Designing a minibinder for a putative molybdenum carrier

The target is a putative molybdenum carrier from Nitrosomonadaceae, and the sequence used here may be a single domain of it.

Target sequence: MIQRIISGGQTGADRAALDWAIANNIQQGGWCPAGRRAEDGVIPNLYCLHETPQRDYRQRTKWNVRDSDATLIITPAAELTGGSRFTQEWAQKISRPCLHVFRCNEWPEWIRIFFETNSIAILNVAGPRSSGAAGIEYFVHEVLDEMLAKSSKKTFL

Starting minibinder, 66 residues: MLSEKEFKAEVKKLAKKYVNLPPSKKMTEEELDRAVDEVYARSAPGKTPEEVAADVVLAVIKAAEQ

The site on the target includes a strand running from Cys98 to His100, with loops at either end. One helix contributes Gln88 and Gln92, while another helical stretch presents Glu106, Glu109, Trp110, Ile113, Phe114 and Thr117. The binder meets this surface with the end of its first helix, the following loop and its third helix.

Every structure and every change in binding described here comes from computation, with nothing measured in the lab. Each design makes one swap in the parent sequence, meaning the best binder so far, and is compared with it.

1. What happens with Lys16Thr, near the end of the binder's first helix? Predicted binding is improved, and the swap enters the parent sequence. Both lysine and threonine form a hydrogen bond to the target's Gln92 through their backbone, so the contacts do not explain the gain.

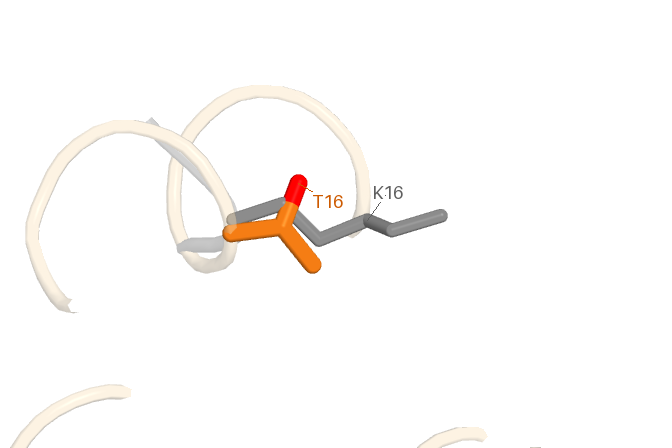
Lys16Thr is shown with the old side chain in gray and the new one in orange, while target residues, blue in these close-ups, are too far away to be drawn here. Throughout, dashed lines are the polar contacts of just the one model drawn; a bond that most other predictions lack is treated as absent in the text.

2. How does the third helix respond to Ala64Leu? The modelled interface deteriorates, and alanine stays. Ala64 only grazes the target's Thr117, whereas leucine rests against it, but the binder's Glu65 loses its own contact with that threonine. The larger side chain may be competing with its neighbor for the same space.

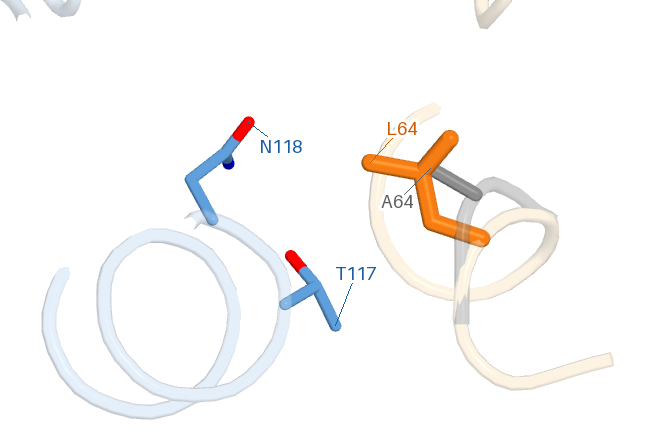
Ala64Leu is shown beside the target's Thr117 and Asn118.

3. Does Lys17Arg, which keeps a positive charge on the first helix, make a difference? Predicted binding is essentially unchanged, so the parent sequence keeps lysine. Lys17 lies against the target's Gln88. Arginine holds that contact, adds a backbone hydrogen bond to it and reaches the target's Leu80. However, it also approaches the target's positively charged Arg85, and the binder's Thr16 loses its hydrogen bond to target Gln92. These gains and costs may cancel.

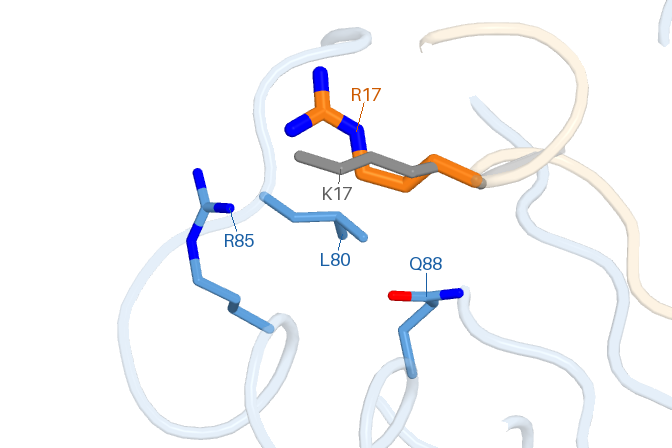
Lys17Arg is shown with the target's Leu80, Arg85 and Gln88.

4. What does Leu58Arg do on the third helix? It is predicted to impair binding severely and is dropped. Leu58 nestles against the target's Glu106, Glu109 and Trp110, while the arginine design cannot be placed reliably on the target. Although the glutamates could offer a charge partner, losing a hydrophobic contact with the tryptophan probably matters more.

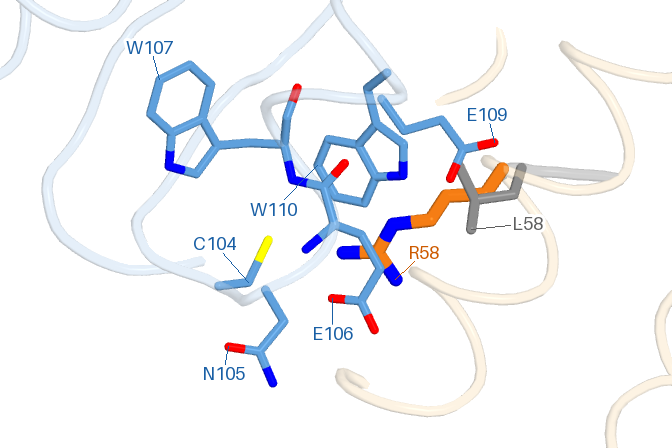
Leu58Arg is laid onto the earlier design's pose, near target residues including Glu106, Glu109 and Trp110.

5. What about an aromatic ring at the same position, with Leu58Tyr? Predicted binding is greatly reduced, and leucine stays. No dependable bound arrangement emerges, so there are no new contacts to compare. Tyrosine's rigid ring and polar hydroxyl may be a poor match for the space leucine fills beside the target's Trp110.

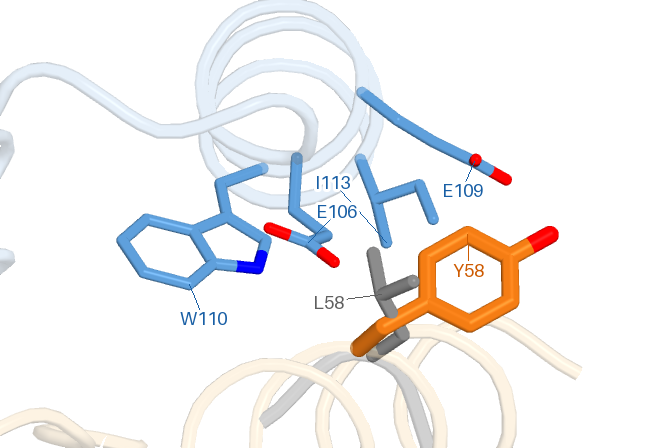
Leu58Tyr is overlaid on the earlier design's pose with the target's Glu106, Glu109, Trp110 and Ile113.

6. How does Thr16His fare on the first helix? The modelled interface is about as good as before, and threonine is retained. Thr16 makes a backbone hydrogen bond to the target's Gln92, while histidine only brushes that residue and the target's Gln88. This suggests the hydrogen bond contributes little.

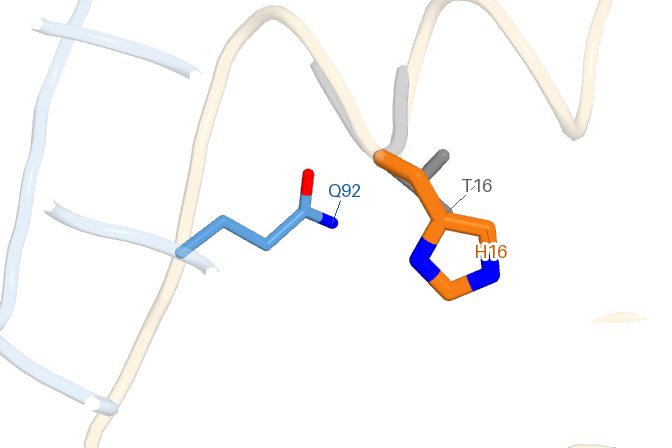
Thr16His is shown next to the target's Gln92.

7. What comes of a longer side chain on the third helix, with Ala54Met? The modelled interface deteriorates sharply, and the swap is discarded. Ala54 sits against the target's Glu106 and Trp110, close enough for its backbone to hydrogen bond with the tryptophan. With methionine, the binder's position becomes uncertain. A plausible reason is that such a close approach leaves room for little more than alanine's methyl group.

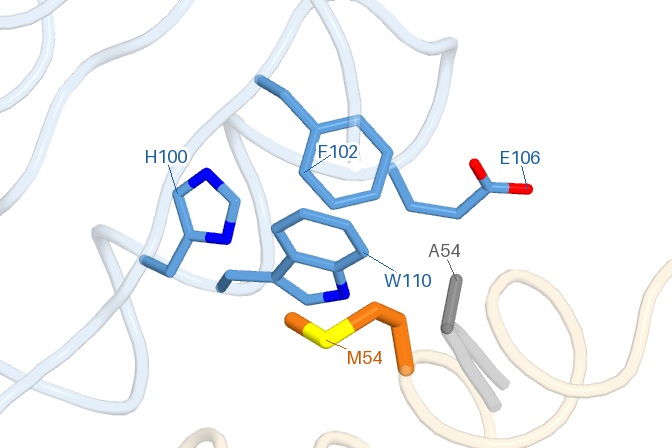
Ala54Met is shown among the target's His100, Phe102, Glu106 and Trp110.

8. What is the effect of Glu65Ala, at the far end of the third helix? Predicted binding is greatly improved, and alanine joins Thr16 in the parent sequence. Glu65 contacts the target's Ile113 and Thr117, but it also puts a negative charge near the target's Glu116. Alanine makes only glancing contact with the isoleucine and threonine, and elsewhere the binder's Lys17 gains a backbone hydrogen bond to target Gln88. Relief from charge repulsion likely outweighs the lost packing.

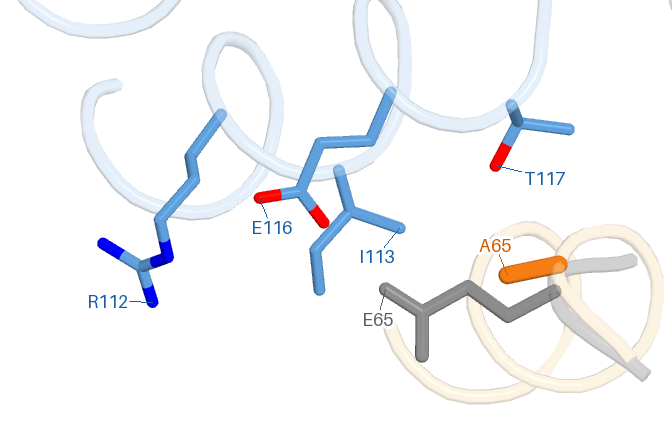
Glu65Ala is shown with the target's Arg112, Ile113, Glu116 and Thr117.

9. How does the binder's loop take Pro22Asp? The swap is predicted to impair binding, so proline remains. Pro22 leans on the target's Pro97, whereas aspartate hardly reaches that residue or the target's Asn118. Giving up a nonpolar contact between rings may be the cost, and the loop may also lose some of the stiffness that proline provides.

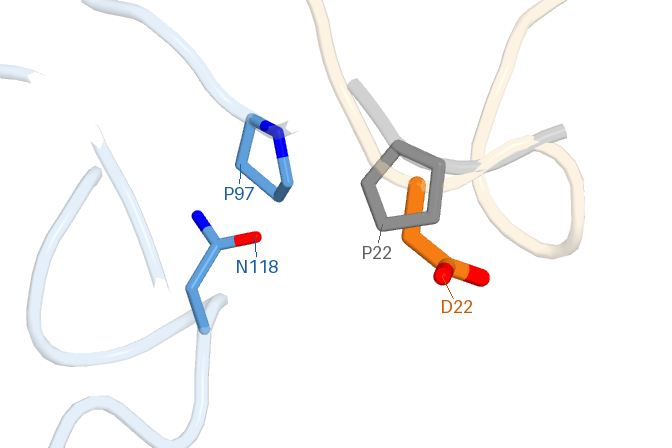
Pro22Asp is shown near the target's Pro97 and Asn118.

10. Does Ile61Leu, which moves a side-chain branch on the third helix, change anything? The modelled interface improves substantially, and leucine is carried forward. In the parent sequence, Ile61 contacts the target's Trp110 and Ile113. Leucine keeps both and also meets the target's Phe114. The two side chains are the same size, so the benefit probably comes from shape, with a branch farther from the backbone fitting this hydrophobic patch more closely.

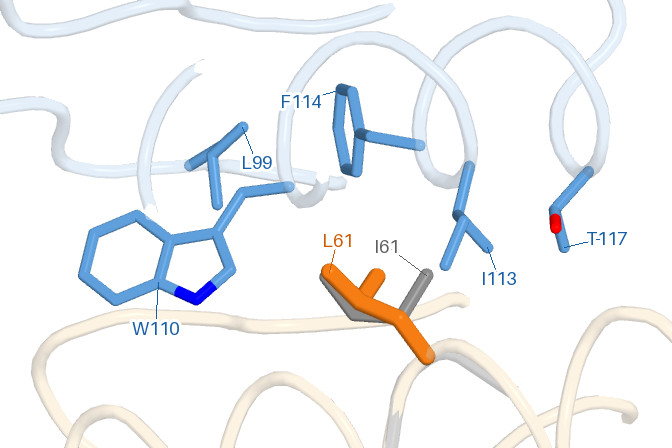
Ile61Leu is shown with the target's Leu99, Trp110, Ile113, Phe114 and Thr117.

11. What happens when Leu58Asn puts a small polar group on the third helix? Predicted binding falls steeply, and the parent sequence stands. Leucine's packing against the target's Glu109 and Trp110 gives way to a hydrogen bond with the tryptophan. The binder's Ala54 loses its own hydrogen bond to that residue, although binder Lys17 picks up a contact with target Gln88. The new polar bond appears to be poor compensation for hydrophobic packing.

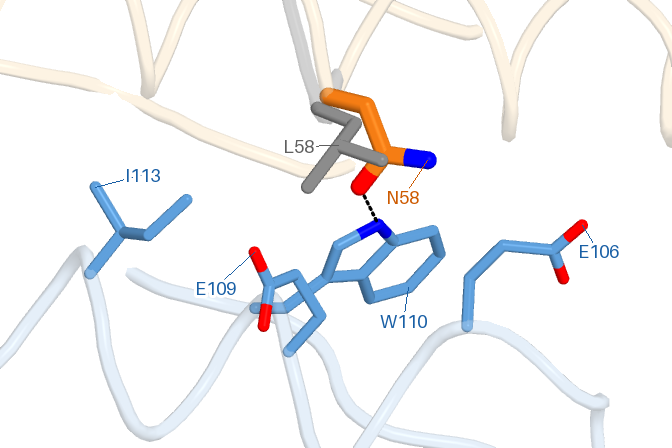
Leu58Asn is shown beside the target's Glu106, Glu109, Trp110 and Ile113.

12. Where does Asn20Met, in the loop, leave the design? Predicted binding stays about level, and the swap is not adopted. Asn20 touches the target's Gln92 and hydrogen bonds to the backbone of target Arg96. Methionine gives up that bond but lies along the target's Gln88, Gln92 and Cys98. Both residues pair backbone to backbone with Cys98, which may matter more than the choice of side chain. A new contact between binder Glu50 and target Ala78 brings no evident net gain.

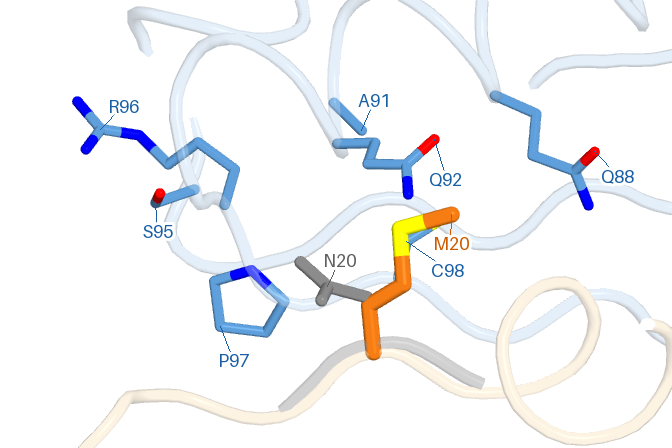
Asn20Met is shown with target residues including Gln88, Gln92, Arg96 and Cys98.

13. What does shortening a third-helix side chain with Leu61Val do? It is predicted to impair binding heavily, so leucine is kept. Leu61 spans the target's Trp110, Ile113 and Phe114, but valine retains only Ile113. Valine branches near the backbone, as isoleucine does, and is a carbon smaller. Its result supports the idea that this position needs to reach well onto the aromatic rings.

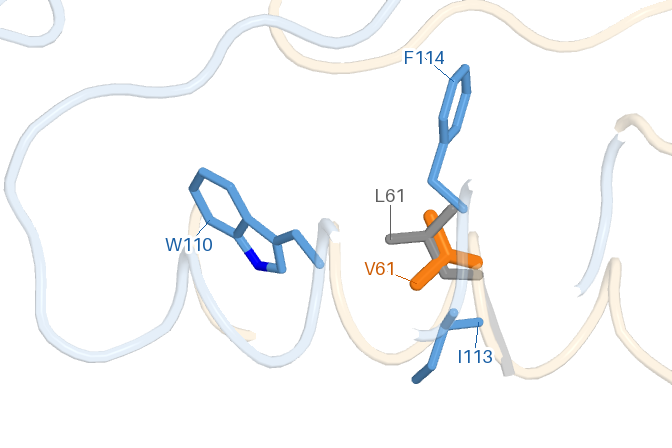
Leu61Val is shown against the target's Trp110, Ile113 and Phe114.

14. How does trimming the first helix's lysine with Lys17Ala turn out? There is little change in predicted binding, and lysine stays. Its backbone hydrogen bond to the target's Gln88 disappears, leaving alanine in faint contact with the target's Gln88, Gln92 and His100. Since arginine is also tolerated here, this side chain seems to carry little of the interface.

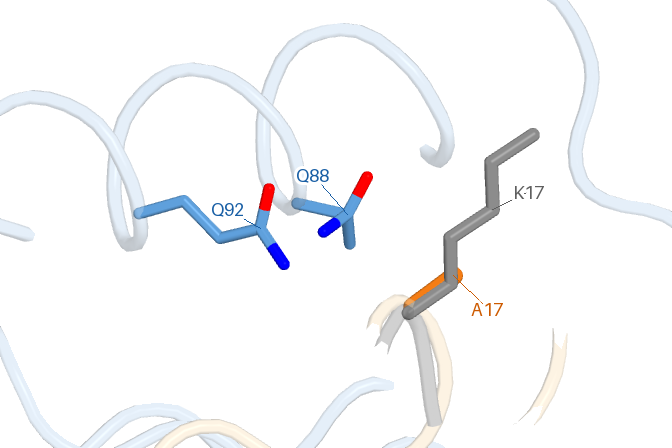
Lys17Ala is shown near the target's Gln88 and Gln92.

15. What follows when Leu21Lys adds a charge to the loop? The modelled interface deteriorates badly, and the swap is left out. Leu21 rests on the target's Phe114, while the lysine design finds no trustworthy placement. A charged amino group is costly to remove from water, which probably makes it a poor partner for this nonpolar surface.

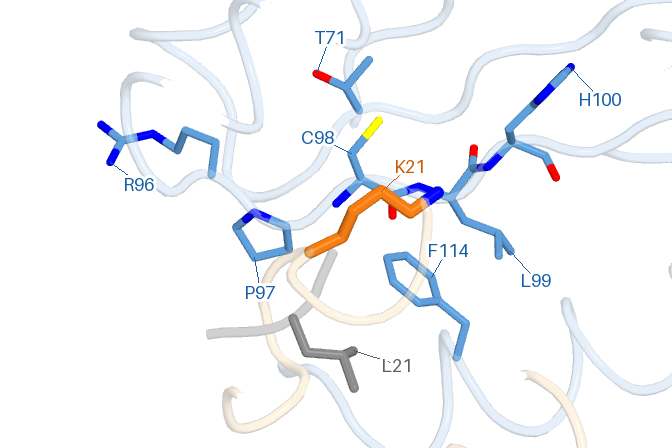
Leu21Lys is laid onto the earlier design's pose, among target residues including Pro97, Leu99 and Phe114.

16. How does Leu58Lys play out on the third helix? Predicted binding is much reduced, and leucine again remains. Lysine lies against the target's Glu109 and forms a salt bridge with it, but lacks leucine's contact with target Trp110. The binder's Glu50 also gains a contact with target Ala78. As with the other swaps at position 58, a snug nonpolar fit against the tryptophan seems hard to replace.

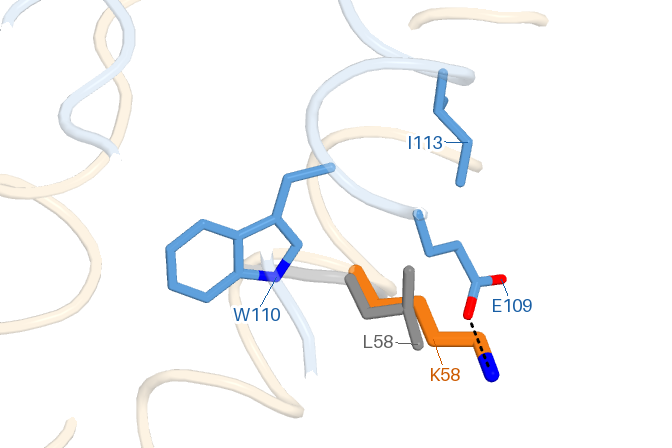
Leu58Lys is shown with the target's Glu109, Trp110 and Ile113.

17. What does Lys62Tyr bring, one turn farther along that helix? The modelled interface holds roughly steady, so the parent sequence is left as it is. Both side chains contact the target's Ile113, and tyrosine adds a hydrogen bond to target Glu109. That bond may do little more than replace interactions with water.

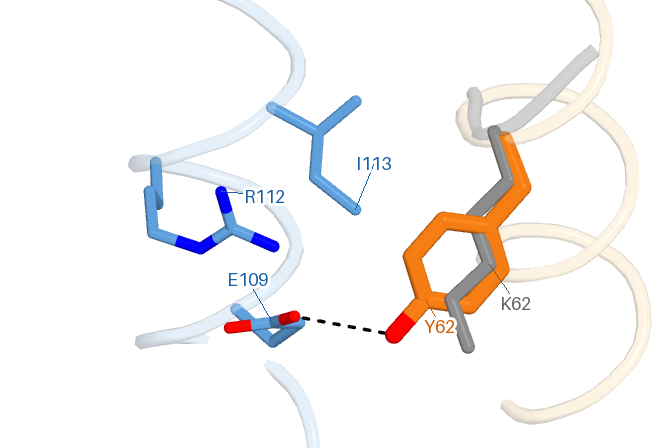
Lys62Tyr is shown beside the target's Glu109, Arg112 and Ile113.

The best design overall carries Lys16Thr, Ile61Leu and Glu65Ala. Its predicted binding is far better than that of the starting sequence, and its interface is modelled with confidence.

Final sequence: MLSEKEFKAEVKKLATKYVNLPPSKKMTEEELDRAVDEVYARSAPGKTPEEVAADVVLAVLKAAAQ

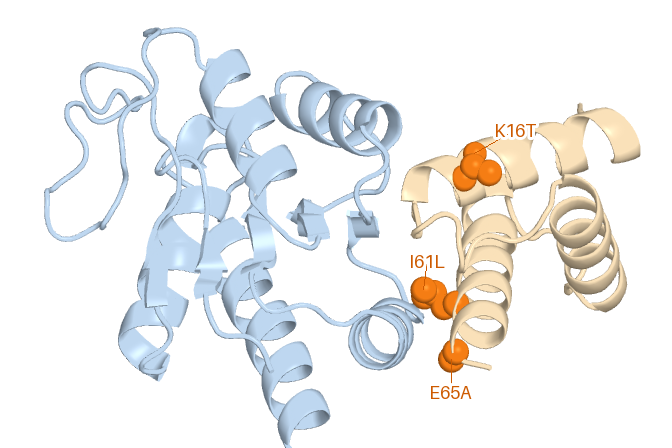
The whole final complex is shown with the target in pale blue, the binder in pale orange and the side chains that differ from the start as orange spheres.

The predictions favor a binder that covers the target's Trp110, Ile113 and Phe114 with closely fitting nonpolar side chains. On the binder's third helix, that means a small alanine at 54 and leucines at 58 and 61. In its loop, it means Leu21 against target Phe114 and Pro22 against target Pro97. The binder's Tyr18 and Asn20 also pair their backbones with the target's strand at His100 and Cys98, and binder Val19 and Val57 add nonpolar contacts, though of these only position 20 is varied.

Toward the edges, the predictions favor alanine over glutamate at binder position 65, near the target's Glu116, and threonine over lysine at 16, where histidine does about as well as threonine. Binder positions 17, 20 and 62 tolerate the swaps tried. The changes to avoid are extra bulk at 54 or 64, a shorter side chain at 61, a charge at 21 or 22, and polar, charged or bulky aromatic replacements at 58, even when they offer a new hydrogen bond or salt bridge.